Fitting an antibody Fv to a greasy, acid-edged site on pdtaR

This site posed a mixed chemical problem: exposed leucines and methionines offered a greasy surface to cover, but among them lay acidic side chains that would be costly to bury without polar partners. The target was the putative transcriptional regulator pdtaR from Erythrobacteraceae, and the binder was an antibody Fv. Every structure here, and every gain, loss or tie, was computed rather than measured.

Target sequence: MLSALNTIKMEVQPITCAGQSRKVLVVEDEALILMDLSMALEVAGYRVTGEALSLGDARRLLKSEKPEVAVLDINVGNETVWPLARELAGQGIALVFVSANLHHEQLRDEFAGWPRLEKPVECAKLVTAIEAATTQAKT

Starting Fv: VH: EVQLLESGGGLVQPGGSLRLSCAASGFTFSRYSMNWVRQAPGKGLEWVSSIRVSGSLTYYADSLKGRFTISRDNSKNTLYLQMNSLRAEDTAVYYCARLFLAVLDIWGQGTLVTVSS VL: QSVLTQPPSASGTPGQRVTISCTGTSSNIGAKDYVSWYQQLPGTAPKLLIYGNNKRPSGVPNRFSGSKSGTSASLAISGLRSEDFADYYCGTVDRSSLGWVFGGGTRLEIK

In silico complex, binder last:
């Protein structure tokens, strides 16, 4: 019965992916995923101010413009994002973690309060996570 | 049907300017990053520039930075390339191409720019 | 650029198999990079032939196949036909510019 109801009228409109006009930094060492995240964020109305393929690139971008939220992959090249995440949080920047594997102690302890999403990322979930993270950063 | 159609090419003297346009149809233009790629006669493909969905981020080949400006008007489904200070080595067919997931999946037919005295 | 290296030409006879190489470095064809291939028939625009290293878009015959190993990619064309006379380009995202980079192209002739 539930399957039949779902088949009868799938509409229509998918969940509208609409974000606030916030400045976003994206850090991801896989170019395909970086560009997909960037596209999803801009379609949702966010302003992507930086795209970084490495932690070093991310730090360079931060010198020119401070984002309101950072969307972070956990493994970036041969490093983990934790030192950068601490720096960002210390500056009052909201964090959203995105990963193929969410089983990390740091997500359960040091960064427990920040949203995390498993790849592949759905736009509606990304918007929800960003808005939750920015609300948390203000406290 | 999904289409990209370039226009604005022509003959121009060295030091001159041209503005290329690329009209998009059959897809939601405002959801895709766009690129210009050029090909000099008898030569290979050379990436020129790309622009992300909103137009807020732009990227250029190092050799062309400062002379060319990529832009888009999402309300008109149109991509632009403003080319200034043109040189003989800029003579090429200029293609617009849609970027989707790090792939140039849709290409226009190209417009020829000839820079000659 | 010559960041991605392709042989300038290749040839075969109808029915044969040919491979076209695309050689990069770990900074442009590494484990997390994806290679695509483009076919350009004489006098026409390029079109996507292979994406994601080895996937075919709809309408591309299965006699076209791609692979990636180490820092090199390869396009294989089996059952060569006279209509396969074209230039073939590999491409990937350029990590240094977040733009695009192509190989120099390979002209395939059918003898």
């Amino acid at each position: 019965m539930l399957s039949a109801l779902n088949t009868i009228k799938m509409e229509v409109q998918p969940i509208t992916c609409a974000g606030q006009s916030r400045k976003v930094l994206v850090v991801e060492d896989e170019a395909l995923i970086l560009m997909d995240l960037s596209m999803a964020l801009e379609v949702a109305g966010y302003r992507v101010t930086g795209e970084a393929l490495s932690l070093g690139d991310a730090r360079r971008l931060l010198k020119s413009e401070k984002p309101e939220v950072a969307v972070l992959d956990i493994n970036v090249g041969n490093e983990t994002v934790w030192p950068l995440a601490r720096e960002l949080a210390g500056q009052g920047i909201a964090l959203v973690f995105v990963s193929a594997n969410l089983h990390h102690e740091q997500l359960r302890d040091e960064f427990a309060g920040w949203p995390r999403l498993e790849k592949p990322v759905e736009c509606a979930k990304l918007v929800t996570a960003i808005e939750a993270a920015t609300t948390q950063a203000k406290t | 049907e999904v289409q990209l159609l370039e226009s604005g090419g022509g003959l121009v003297q060295p030091g001159g300017s041209l503005r290329l346009s690329c009209a998009a149809s059959g897809f939601t233009f405002s959801r895709y990053s766009m690129n210009w790629v050029r090909q000099a006669p008898g030569k290979g493909l050379e990436w020129v520039s790309s622009i992300r969905v909103s137009g807020s981020l732009t990227y250029y080949a190092d050799s062309l930075k400062g002379r060319f400006t990529i832009s888009r008007d999402n309300s008109k489904n149109t991509l632009y390339l403003q080319m200034n200070s043109l040189r003989a080595e800029d003579t090429a067919v200029y293609y617009c191409a849609r970027l989707f997931l790090a792939v140039l999946d849709i290409w226009g037919q190209g417009t020829l720019v000839t820079v000659s005295s | 650029q010559s960041v991605l290296t392709q042989p300038p030409s290749a040839s075969g006879t109808p029915g044969q198999r040919v491979t076209i190489s695309c050689t990069g470095t770990s900074s442009n064809i590494g484990a997390k990079d994806y290679v695509s291939w483009y076919q350009q028939l004489p006098g026409t625009a390029p079109k996507l032939l292979i994406y994601g290293n080895n996937k075919r878009p709809s309408g591309v015959p299965n006699r076209f196949s791609g692979s990636k190993s180490g820092t090199s990619a390869s396009l294989a064309i089996s059952g060569l036909r006279s209509e396969d006379f074209a230039d073939y380009y590999c491409g990937t995202v350029d990590r240094s510019s977040l733009g695009w980079v192509f190989g120099g192209g390979t002209r395939l002739e059918i003898k």

Numbering runs sequentially along each chain, not by an antibody scheme. The starting design served as the current lead until a candidate beat it.

Swapping heavy Arg52 to Tyr appeared, in the predictions, to compromise binding severely. This CDR-H2 arginine had formed a salt bridge with target Glu51, which a neutral tyrosine could not reproduce. The candidate had no reliable pose, so the lost charge pair was only a likely explanation.

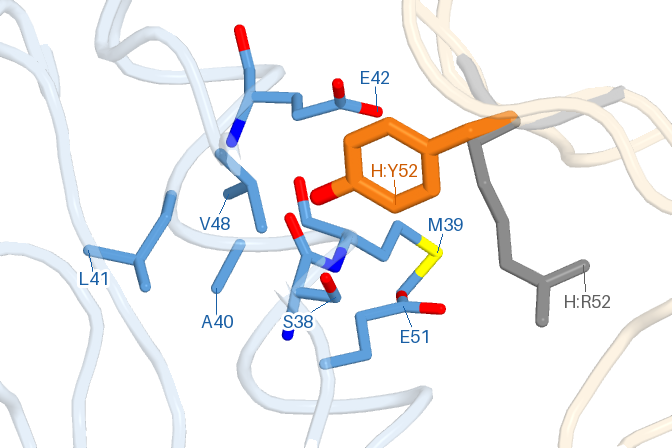
Heavy Arg52 to Tyr, overlaid on the earlier pose near target Glu42, Val48 and Glu51, with the old side chain gray, the new one orange and target residues blue. Each close-up shows one of several predicted models, with close polar atoms joined by dashes; the description keeps to bonds found in a majority of the models.

With heavy Val53 to Gln in place, the binder was predicted to roughly match the current lead. The CDR-H2 valine had packed against target Met39 and Glu42, with a backbone hydrogen bond to the latter; glutamine kept only the Glu42 packing. The pose shifted, and heavy Ser56 traded its hydrogen bond to target Glu42 for one to Arg47. Gains and losses may have cancelled, and the swap was dropped.

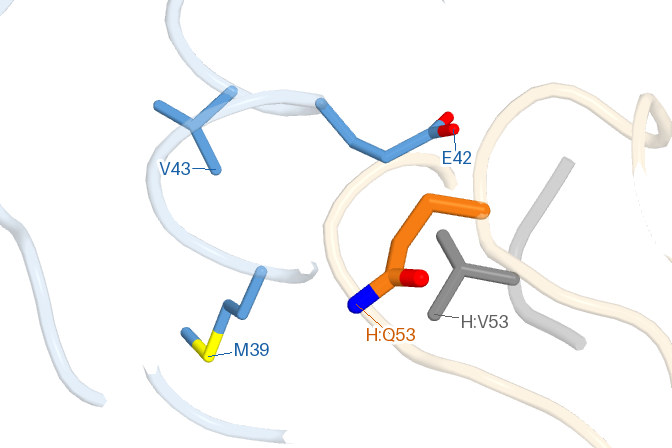
Heavy Val53 to Gln beside target Met39, Glu42 and Val43.

The light Leu98 to Val candidate showed far poorer predicted binding. From CDR-L3, leucine had rested against target Leu34, Glu51 and Leu53. Valine is a carbon shorter and may have failed to reach them, although no trustworthy pose emerged to check that.

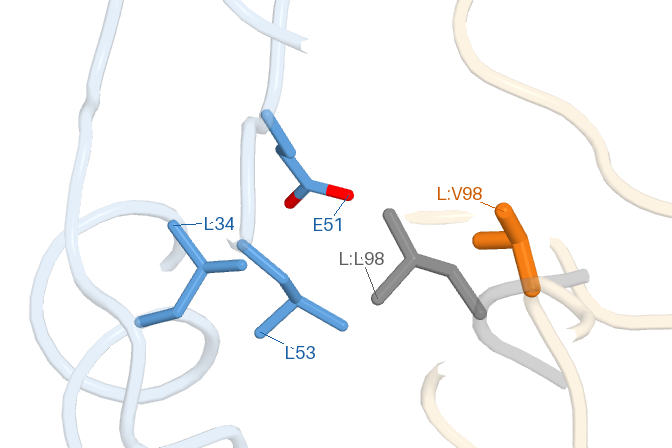
Light Leu98 to Val, overlaid on the earlier pose near target Leu34, Glu51 and Leu53.

Changing heavy Leu99 to Val appeared to boost modelled binding, and this candidate became the current lead. The CDR-H3 leucine had only grazed target Met35, and valine made no consistent target contact. The contacts did not explain the gain, though a smaller, beta-branched residue might have helped the loop settle.

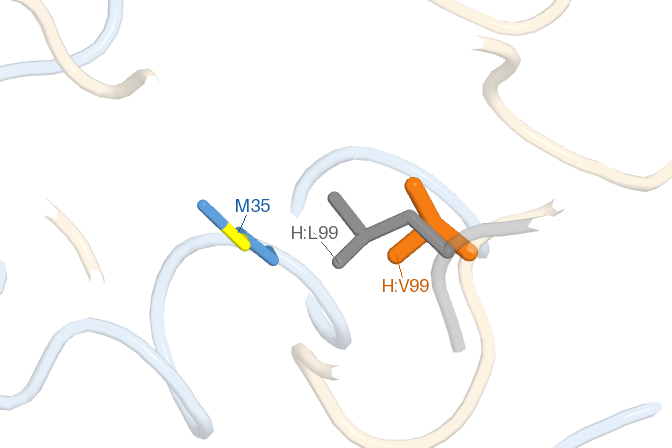
Heavy Leu99 to Val near target Met35.

With heavy Ala102 to Val, the binder fell far below the current lead in the predictions. Alanine in CDR-H3 had packed on target Leu32. Valine added target Ala31 and Met35, while heavy Arg31 lost its contact with target Val43. Touching more residues was no benefit here, perhaps because two extra methyl groups crowded a snug spot.

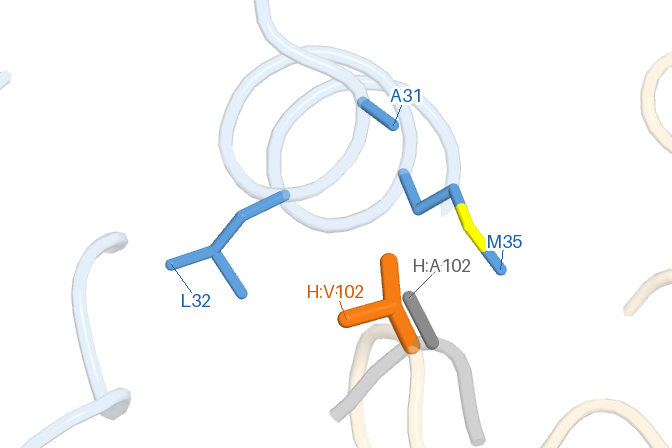
Heavy Ala102 to Val against target Ala31, Leu32 and Met35.

The heavy Ser56 to Arg candidate showed better predicted binding and took over as the current lead, keeping heavy Val99. By this stage the CDR-H2 serine had only brushed target Glu42, Arg47 and Val48. The longer arginine packed against target Arg47, despite bringing two positive charges close. Arginines can lie alongside each other, and the added contact plausibly outweighed the repulsion.

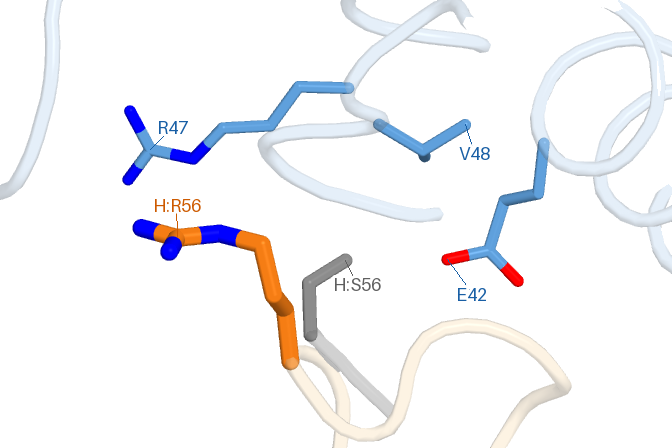
Heavy Ser56 to Arg near target Glu42, Arg47 and Val48.

Light Leu98 to Val, tried again on this background, appeared to weaken computed binding. Leucine had packed on target Glu51 and Leu53, whereas valine merely skimmed Leu34, Met35 and Glu51 in a shifted pose. Heavy Ser54 gained packing on target Glu42, but that apparently did not make up for valine's short reach.

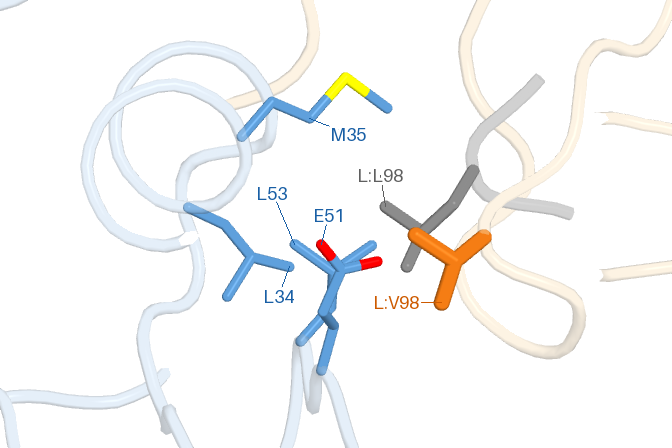
Light Leu98 to Val among target Leu34, Met35, Glu51 and Leu53.

With light Arg95 to Gln, the binder was predicted to underperform the current lead by a wide margin. This CDR-L3 arginine had hydrogen-bonded to the backbone of target Asp29 and packed on Leu53. Glutamine kept the packing but lost the bond, suggesting that arginine's length or charge mattered in this acidic corner.

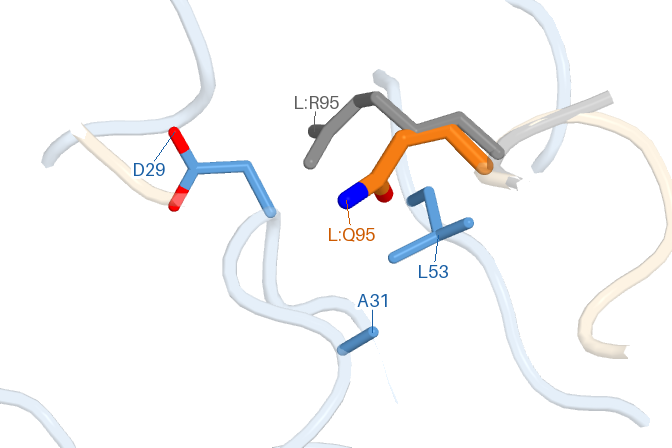
Light Arg95 to Gln near target Asp29, Ala31 and Leu53.

The light Arg95 to Pro candidate showed much poorer modelled binding. Proline had no donor for the target Asp29 backbone and hardly reached Leu53. Its ring may also have constrained the loop, but the missing hydrogen bond was common to both replacements.

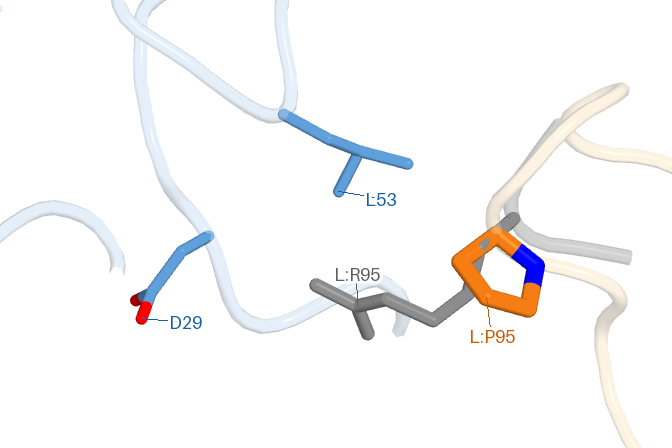
Light Arg95 to Pro near target Asp29 and Leu53.

Swapping heavy Tyr32 to Phe appeared neutral in the predictions. Neither ring made a lasting target contact from this CDR-H1 position, so the hydroxyl seemed dispensable. Heavy Tyr59 gained packing on target Glu51 without evident benefit, and tyrosine stayed at heavy position 32.

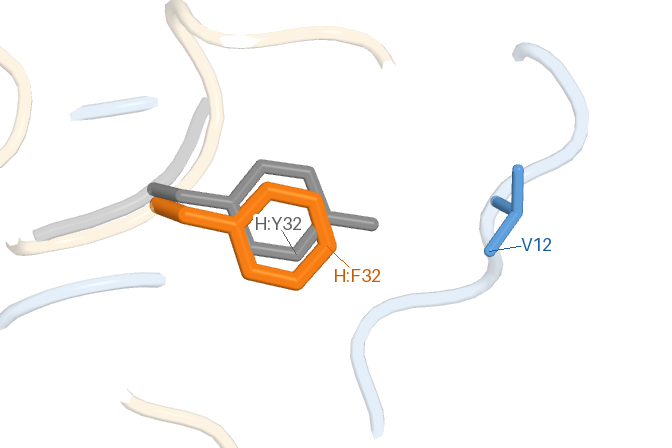
Heavy Tyr32 to Phe, with target Val12 shown.

With light Leu98 to Ile, the binder was predicted to trail the current lead. Isoleucine held on to target Glu51 but lost Leu53, while heavy Ser54 and Tyr59 gained contacts with target Glu42 and Glu51, respectively. Since isoleucine is the same size as leucine, shape seemed to matter: like valine, it branches close to the backbone, and it too missed Leu53.

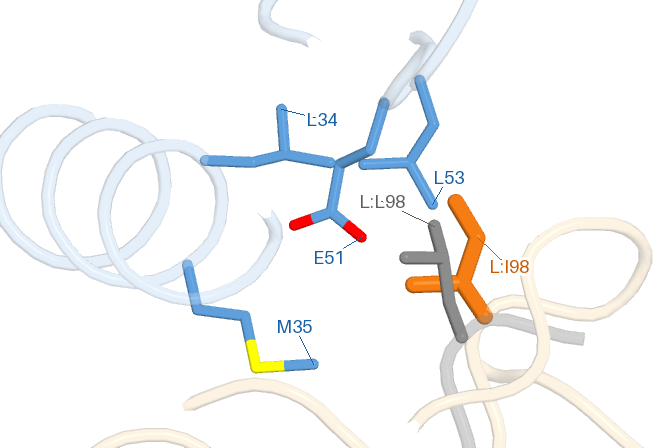
Light Leu98 to Ile among target Leu34, Met35, Glu51 and Leu53.

The heavy Tyr32 to Glu candidate showed essentially unchanged predicted binding and was not kept. The pose moved, but glutamate, like tyrosine, found no regular partner on the target. Tolerance of both an aromatic ring and an acid fitted a position outside the working interface.

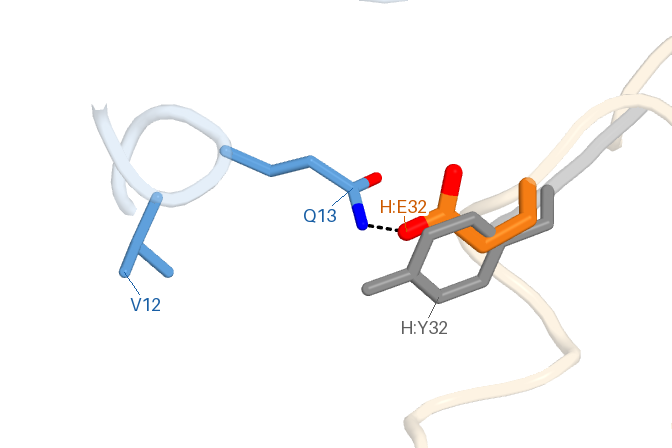
Heavy Tyr32 to Glu, with target Val12 and Gln13 shown.

Changing heavy Arg56 to Gln appeared to leave computed binding about level, so arginine remained. Glutamine still packed on target Arg47 and replaced the like-charge pairing with a hydrogen bond, while light Tyr34 lost contact with target Leu32. This suggested that the earlier gain over serine came from reaching Arg47 and did not require a positive charge.

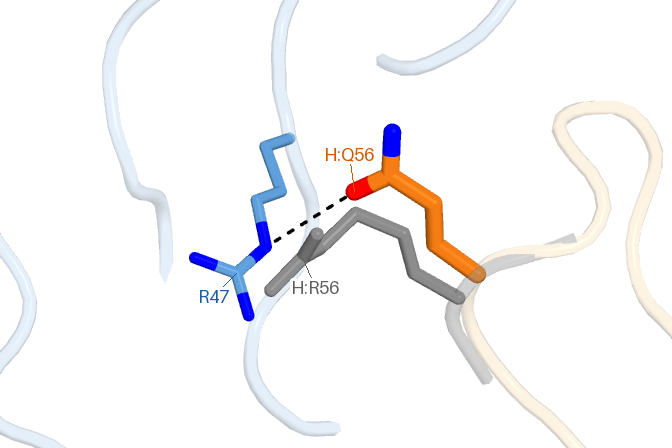
Heavy Arg56 to Gln beside target Arg47.

With heavy Phe100 to Ser, the binder about equalled the current lead in the predictions and did not replace it. This CDR-H3 phenylalanine had packed on target Met39 at the start, but by now only grazed Met10. Serine made no persistent contact, so the ring had probably been contributing little.

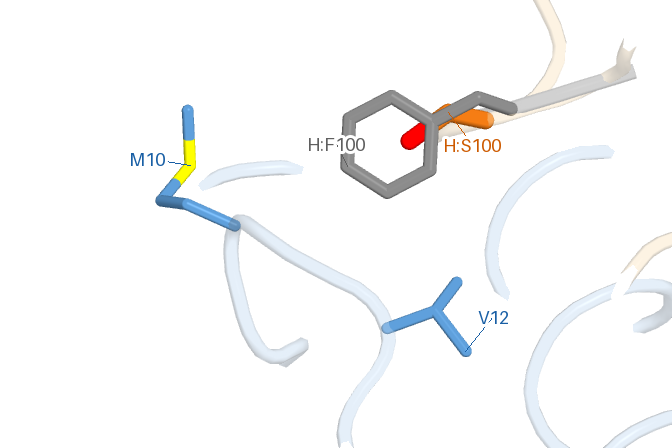
Heavy Phe100 to Ser, with target Met10 and Val12 shown.

The heavy Leu101 to Met candidate showed about the same modelled binding and was set aside. Leucine in CDR-H3 had lightly touched target Met10 and Leu32, and methionine brushed only Leu32. One marginal hydrophobic contact seemed as good as another.

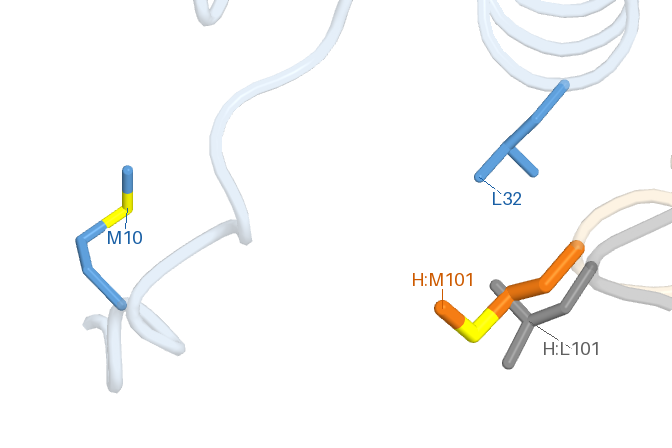
Heavy Leu101 to Met near target Met10 and Leu32.

Swapping light Tyr34 to Gly appeared neutral for predicted binding and was not adopted. The CDR-L1 tyrosine's packing on target Leu32 disappeared, but the pose shifted and light Asp33 formed a hydrogen bond to the backbone of target Ala31. That bond may have compensated, or the ring may have mattered little.

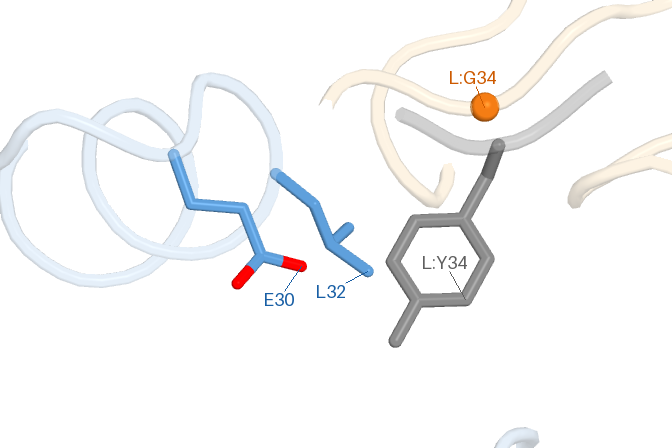
Light Tyr34 to Gly near target Glu30 and Leu32.

The best design overall carried two swaps, heavy Leu99 to Val and heavy Ser56 to Arg. It was predicted to bind far better than the starting Fv, with a confidently modelled interface.

Final Fv: VH: EVQLLESGGGLVQPGGSLRLSCAASGFTFSRYSMNWVRQAPGKGLEWVSSIRVSGRLTYYADSLKGRFTISRDNSKNTLYLQMNSLRAEDTAVYYCARVFLAVLDIWGQGTLVTVSS VL: QSVLTQPPSASGTPGQRVTISCTGTSSNIGAKDYVSWYQQLPGTAPKLLIYGNNKRPSGVPNRFSGSKSGTSASLAISGLRSEDFADYYCGTVDRSSLGWVFGGGTRLEIK

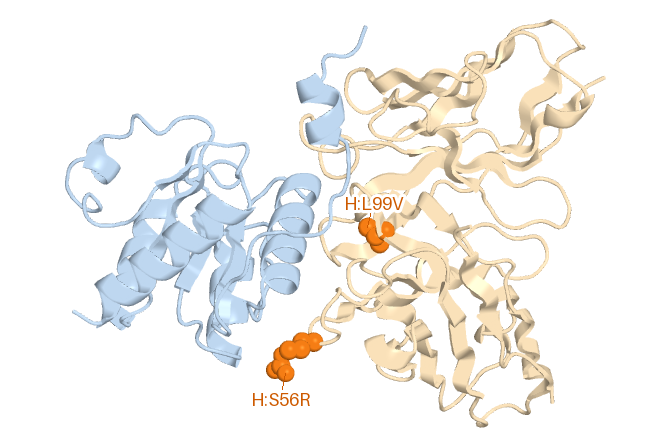
The whole final complex, with the target pale blue, the binder pale orange and the changed side chains, heavy Arg56 and Val99, as orange spheres.

Taken together, the predictions favored arginine at heavy 52 to pair with target Glu51, arginine at light 95 to reach the Asp29 backbone, and leucine at light 98 to cover Glu51 and Leu53. They preferred small alanine at heavy 102 against target Leu32, a long polar side chain such as arginine or glutamine at heavy 56 against Arg47, and valine over leucine at heavy 99. The final model also had light Lys32 paired with target Asp29, heavy Ser54 and Tyr59 hydrogen-bonded to Glu42 and Glu51, and light Val93 and Trp100 on Met35, though none of those binder residues was varied. Heavy 32, 53, 100 and 101 and light 34 tolerated the swaps tried. The predictions argued against giving up the arginines at heavy 52 and light 95, putting a beta-branched residue at light 98, or adding bulk at heavy 102.